# Designing a nanobody against a hydrogenase maturation protease

The target is a hydrogenase maturation protease from Gammaproteobacteria: MKRVVIGIGSPLGADQAGWRVVEQLQQLQQLQQHHSIRDLDYLQLDRPGVALLQQMRGYQQVILVDAVLLGREEMEPVVLERSDLLQQSPSHFSTHATGIAETIALGVVLDELPQQLSLVGVPLFSVDAEFSTEAIQKAVNAVLNLLGMM

The starting nanobody is: QVQLVESGGGSVQAGGSLRLSCAASGYTSDEAIIGWFRQAPGKEREGVAALGVSDGKAYYADSVKGRFTVSLDNAKNTVYLQMNSLKPEDTALYYCAAIKLRGLGVQGLSFKFYWGQGTQVTVSA

The predicted pose of the binder on its target:
């Protein structure tokens, strides 16, 4: 089963949270002197937009990791699985639609979403907030759980 | 009121071409993904092509890639599907859809689909 963890972010402060999670996962892999992750790739992407759809092609499991703006203090990551991401409802058109949302919609249209797709959201209180070491670690644990490694 | 009207369907022999149009009103195509879908009798509706909002690029299902081309006329708010090298298995009712996006947040993602009535494409052997 070919799998990938994709950290999405930008160079701007706490918007690096998705990248930081991937970095810590890679460090854990190196420390374990173990190659049990032979079919697992790690990517860090800078605001990929809809190019994310192409990056997901060929993987059976994709875990996206990104910062999410909650407007409250929170350390627990938001974890959305495939069924959560595909839920359709009467909803508002967002002028700030992210590349993730558009990518998922295009994948739905084309039936090109991976069989297992998850989003791990690293919580931020506000756009100016620093990301917490604790929040990053909890997001790392959520990713490991989705990979079946906890 | 969002309305989508497909046209250009018809009958053609294998190897032929057709051009479908999707005219939108009450909604501009640069505010939503425009997708083309098809449904053959007894089968589920499947997507065949889409035009992205942020990049303006067309995306295709593997089954039609290289044969179908999507284009947009912003002035007419109309999306076209050029279908070349048609095969009998392309026979279906073709729909366009506008897919409005909602931003990413703790409640997850959601989309609103607006569908046209469909236009029949029949490809004979």
């Amino acid at each position: 089963m070919k799998r990938v963890v994709i950290g999405i972010g930008s160079p701007l402060g706490a918007d690096q949270a998705g990248w930081r999670v991937v970095e810590q996962l890679q460090q854990l892999q190196q420390l374990q002197q173990h190659h049990s992750i032979r079919d697992l790739d790690y990517l860090q992407l800078d605001r990929p937009g809809v190019a994310l759809l192409q990056q997901m092609r060929g993987y059976q499991q994709v875990i996206l990791v990104d910062a999410v703006l909650l407007g409250r203090e929170e350390m627990e990551p938001v974890v959305l699985e495939r069924s959560d991401l595909l839920q359709q409802s009467p909803s508002h058109f967002s002028t700030h639609a992210t590349g993730i949302a558009e990518t998922i919609a295009l994948g739905v249209v084309l039936d090109e979403l991976p069989q297992q797709l998850s989003l791990v959201g690293v919580p931020l209180f506000s756009v100016d907030a620093e990301f917490s070491t604790e929040a990053i670690q909890k997001a790392v644990n959520a990713v490991l759980n989705l990979l079946g490694m906890m | 009121q969002v309305q989508l009207v497909e046209s250009g369907g018809g009958s053609v022999q294998a190897g032929g071409s057709l051009r479908l149009s999707c005219a939108a009103s009450g909604y501009t195509s640069d505010e939503a993904i425009i997708g083309w879908f098809r449904q053959a009798p007894g089968k589920e509706r499947e997507g065949v092509a889409a035009l992205g909002v942020s990049d303006g690029k067309a995306y295709y299902a593997d089954s039609v890639k290289g044969r179908f081309t999507v284009s947009l006329d912003n002035a007419k708010n109309t999306v076209y599907l050029q279908m070349n090298s048609l095969k009998p298995e392309d026979t279906a009712l073709y729909y366009c859809a506008a897919i409005k996006l909602r931003g990413l947040g703790v409640q997850g993602l959601s989309f609103k689909f607006y569908w046209g009535q469909g236009t029949q494409v029949t490809v004979s052997a």

The site is a largely hydrophobic helical surface, including target Leu85, Ile100, Ala101, Ile104, Ala105, Leu106 and Val109. Target Glu102 adds a negative charge, and a loop spanning Gln87 to Phe93 lies alongside. Numbering is sequential along each chain, with no antibody scheme.

All structures and binding effects here are computed, and however plausible, none has been measured. Each candidate adds mutations to the reference, the best nanobody so far.

## Candidate 1

What does I33M/Y59L/K100Q do?

Prediction: It ranks far worse. In the reference, Ile33 of CDR1 rests against target Glu102, Ala105 and Leu106, Tyr59 of CDR2 meets target Val50 and Leu106, and Lys100 of CDR3 has no stable partner. The candidate cannot be placed reliably, and no single mutation can be blamed.

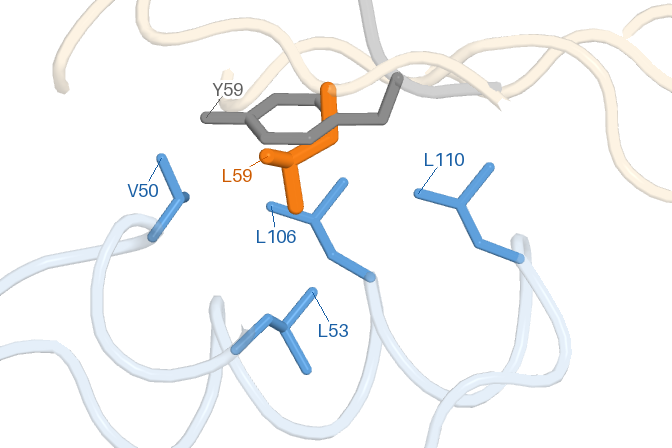
Y59L near target Val50, Leu106 and Leu110, with the old side chain gray, the new one orange and target residues blue. The close-ups each come from a single predicted structure, whose polar contacts are dashed; the text follows the consensus of the predictions, so the two can differ.

## Candidate 2

How does I33E fare?

Prediction: This is a large predicted loss, with no dependable binding geometry. Glutamate probably suffers from bringing a charge against target Ala105 and Leu106, beside the like-charged Glu102.

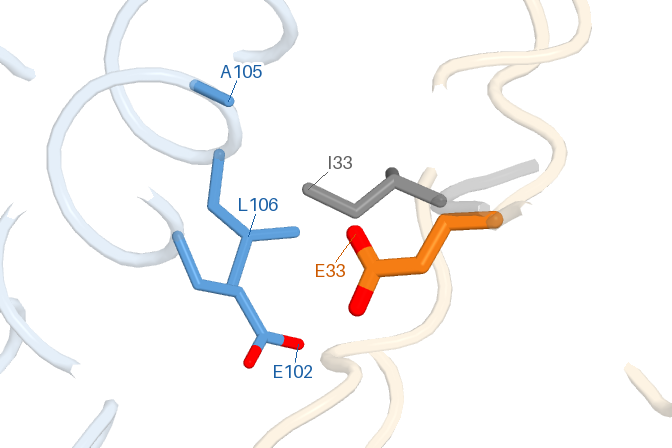
I33E, overlaid on the reference pose, with target Glu102, Ala105 and Leu106.

## Candidate 3

What follows from L109W in CDR3?

Prediction: It outperforms the reference in silico and replaces it. Leucine touches target Leu85, Ala101 and Ile104; tryptophan keeps these and reaches Ala97 and Ile100. Binder Phe111 gains target Ala101, while binder Leu104 loses target Ile100. The broad indole ring probably covers this hydrophobic patch more fully.

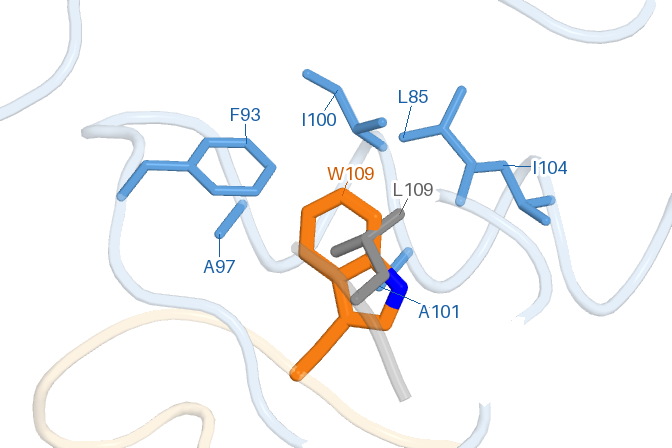
L109W among target Leu85, Ala97, Ile100, Ala101 and Ile104.

## Candidate 4

How does L101I/Q107G in CDR3 compare?

Prediction: It is a better predicted binder, and both mutations are kept. Leu101 lies against target Glu102, whereas isoleucine also meets Ala101. Position 107 only grazes the target loop around Ser91 and His92, before and after. Closer packing or a more flexible CDR3 could explain the gain.

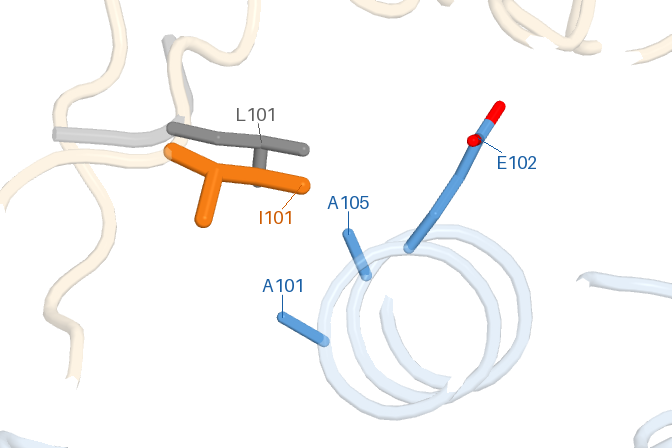
L101I beside target Ala101, Glu102 and Ala105.

## Candidate 5

What happens with L104D/V106Y/S110T in CDR3?

Prediction: It ranks about level, so the reference stays. Position 104 trades target Ala97 and Thr98 for Ser91. Position 106 trades packing on target His92 for a backbone-to-backbone hydrogen bond with Phe93. Threonine, like Ser110, touches target Gln88.

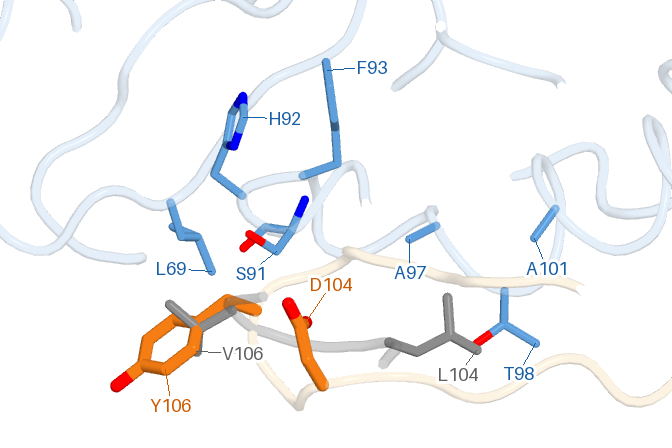
L104D/V106Y near target Ser91, His92, Phe93, Ala97 and Thr98.

## Candidate 6

What is the effect of I33V/G52I/G103I, spread across the CDRs?

Prediction: It ranks better and becomes the reference. Position 33 shifts from target Glu102 and Leu106 to Ala105. Ile52 packs against target Glu102, which glycine only brushes, and Ile103 makes faint new contact with target Ala97 and Thr98.

Binder Ile99 gains target Ala105. However, the backbones of binder Val53 and Ser54 lose their hydrogen bonds to target Glu102, binder Glu31 nears that same acid, and binder Asp55 leaves target Val50. New packing may outweigh these costs, though no mutation is isolated.

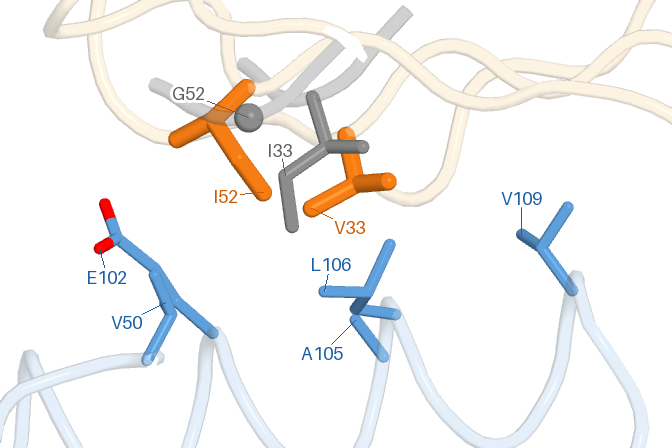
I33V/G52I facing target Glu102, Ala105 and Leu106.

## Candidate 7

What does V106Y do alone?

Prediction: Modelled binding is about unchanged. Val106, which now has a backbone hydrogen bond with target Phe93, gives way to a tyrosine lying against target Leu69 and His92. The exchange appears even.

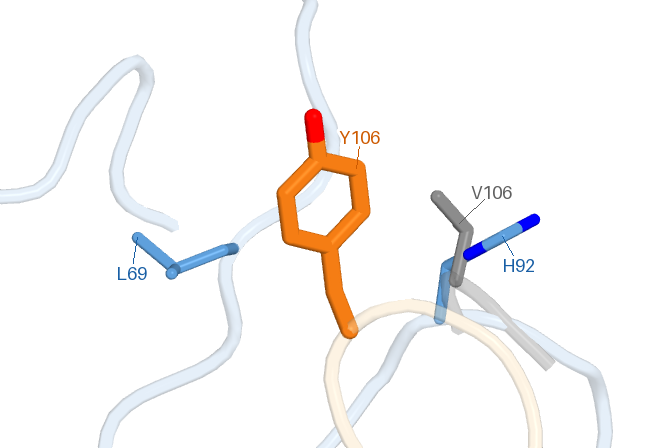
V106Y near target Leu69 and His92, with the reference overlaid on the candidate's pose.

## Candidate 8

How does S29D/I34V in CDR1 rank?

Prediction: It roughly ties the reference. Neither position engages the target consistently, before or after.

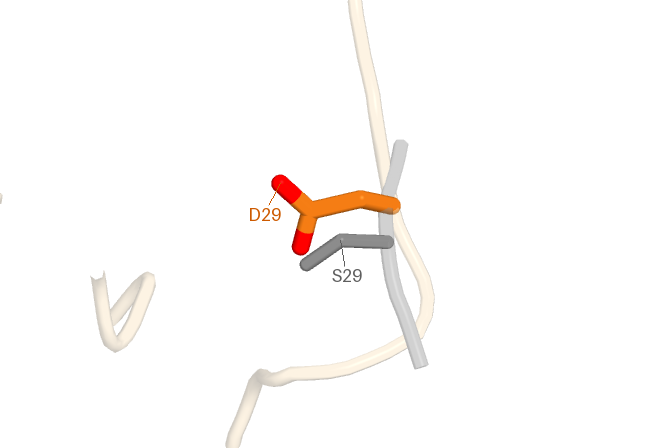
S29D, with no target residue near enough to draw.

## Candidate 9

What comes of E31I/L104S?

Prediction: There is no clear gain or loss. Ile31 removes a like charge near target Glu102, and position 104 lacks a steady partner either way. Binder Phe111 gains target Ala105 as binder Val33 loses it, and binder Ser54 loses its remaining hydrogen bond to target Glu102. These shifts may cancel.

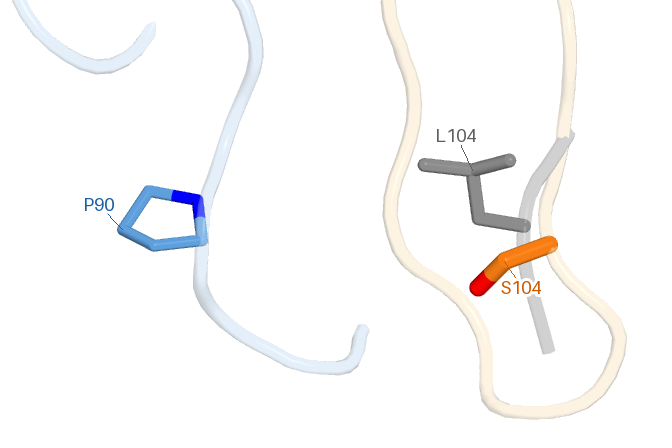
L104S near target Pro90.

## Candidate 10

How does G105R/V106Y in CDR3 perform?

Prediction: It is predicted to bind about as well. Arginine skims target Phe93, where glycine has no lasting contact. Tyr106 retains valine's hydrogen bond to that residue, an interaction that uses only backbone atoms.

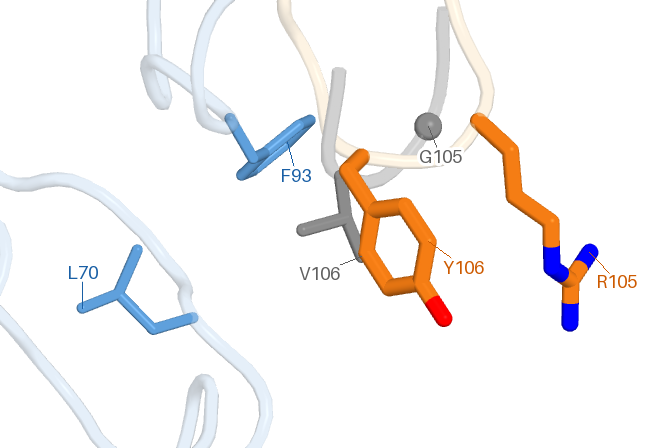
G105R/V106Y near target Leu70 and Phe93.

## Candidate 11

What about G105K?

Prediction: The ranking holds steady. Like glycine, lysine finds no regular partner, so its charge probably stays in solvent.

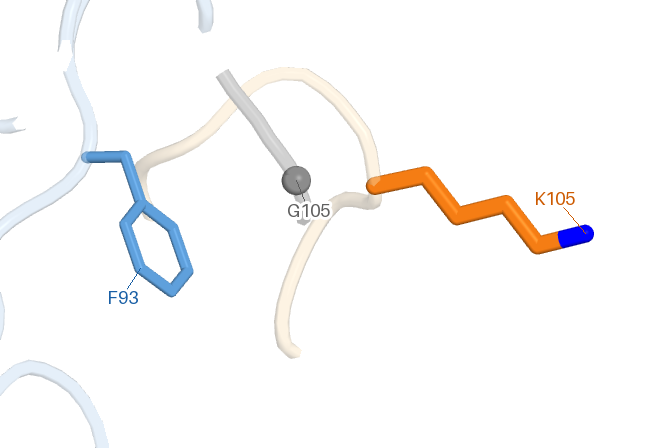
G105K near target Phe93.

## Candidate 12

What does F113W in CDR3 change?

Prediction: It performs much like the reference in silico. Both rings rest on target Val108, and the larger one finds nothing further.

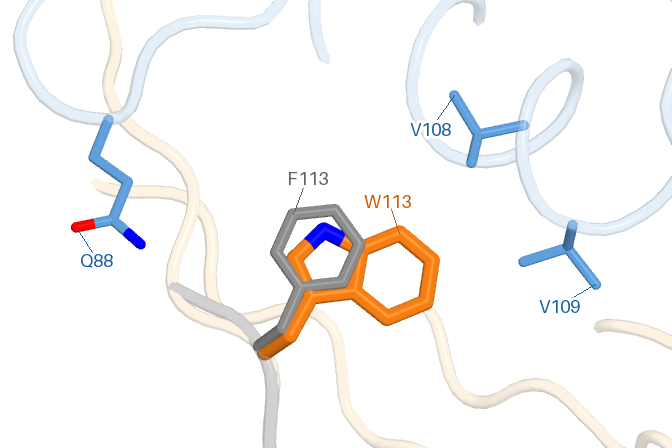
F113W near target Gln88, Val108 and Val109.

## Candidate 13

Where does W109F/S110R rank?

Prediction: It underperforms in silico. Phenylalanine keeps most of the hydrophobic patch but loses target Ala97 and the hydrogen bond that Trp109 now makes to the backbone of target Leu85. Arg110 adds a hydrogen bond to target Gln88, which serine already touches, and binder Phe111 gains target Ala105. Losing the indole's reach and NH donor is the likelier cause, although arginine may contribute.

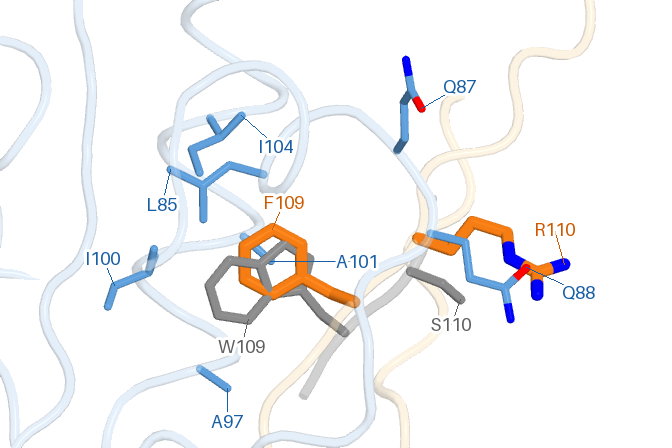
W109F/S110R with target Leu85, Gln88, Ala97 and Ile104.

## Candidate 14

How does V106Y/S110T/F113W fare?

Prediction: It is neither a better nor a poorer predicted binder. Position 106 swaps its backbone bond with target Phe93 for packing on His92. Thr110 adds target Pro90 to serine's Gln88 contact, and position 113 stays on target Val108.

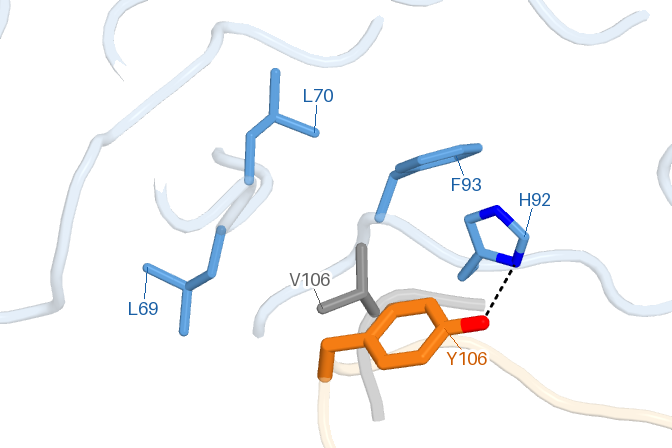
V106Y near target Leu69, Leu70, His92 and Phe93.

## Candidate 15

What results from I34V/A58G/L104D?

Prediction: It ranks alongside the reference. None of the original residues holds a stable contact, and among their replacements only Asp104 lightly touches the target, at Ser91.

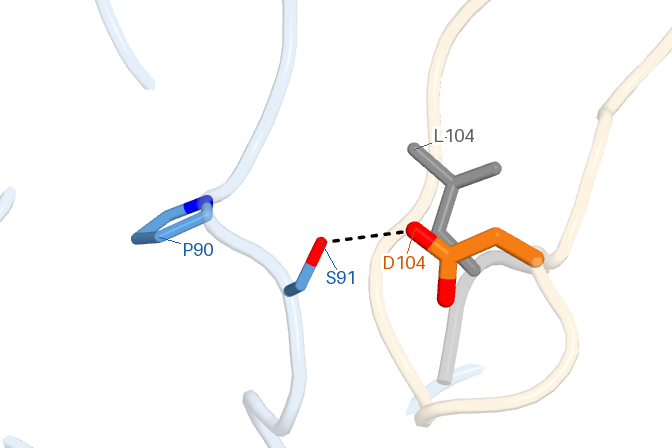
L104D near target Pro90 and Ser91.

## Candidate 16

What does I101P/G105E do?

Prediction: It is predicted to bind far worse. Proline keeps isoleucine's contact with target Ala101 but loses Glu102, from which binder Glu31 also moves away. Position 105 still has no steady partner. Proline may reduce packing and distort CDR3; since position 105 tolerates arginine and lysine, proline is the stronger suspect, but glutamate is not tested alone.

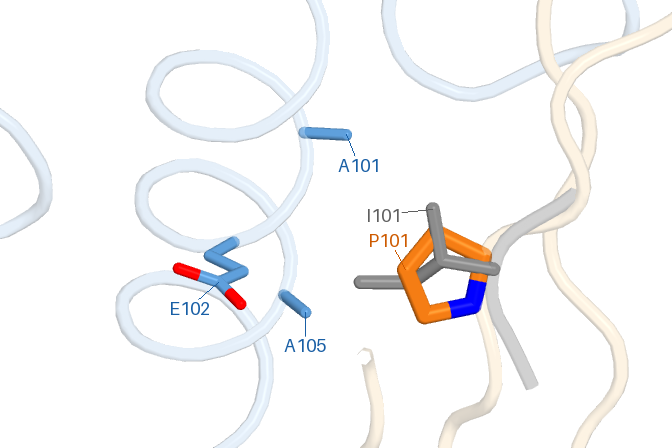
I101P beside target Ala101, Glu102 and Ala105.

## The resulting design

Candidate 6 is the best overall, carrying I33V/G52I/L101I/G103I/Q107G/L109W: QVQLVESGGGSVQAGGSLRLSCAASGYTSDEAVIGWFRQAPGKEREGVAALIVSDGKAYYADSVKGRFTVSLDNAKNTVYLQMNSLKPEDTALYYCAAIKIRILGVGGWSFKFYWGQGTQVTVSA

It ranks far better than the starting nanobody, and its interface is predicted with moderate confidence.

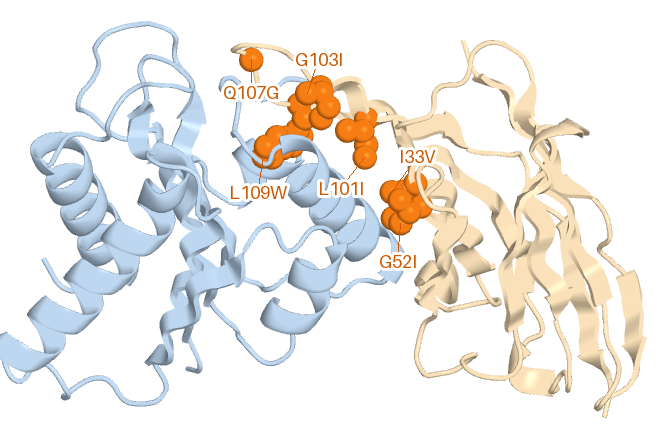
The final complex, with the target pale blue, the binder pale orange and side chains that differ from the start as orange spheres.

## What this target wants

The predictions favor broad hydrophobic coverage of the helices. Binder position 109 does best as tryptophan, spanning target Leu85, Ala97, Ile100, Ala101 and Ile104 and hydrogen bonding to the Leu85 backbone. Binder Phe111 packs alongside, and either phenylalanine or tryptophan at 113 covers target Val108.

Branched aliphatic side chains at binder positions 33, 52, 99 and 101 suit the stretch from target Ala101 to Ala105. Further contacts, not tested individually, join binder Phe37 and Ala50 to target Val109, and binder Tyr59 to target Leu106. Binder Ser54 hydrogen bonds to target Glu102, and binder Asp62 forms a salt bridge with target Arg57.

Binder positions 104 to 106 tolerate several substitutions without predicted gain. The predictions argue against glutamate at 33 and, less certainly because other mutations accompany them, against proline at 101 or a smaller ring at 109.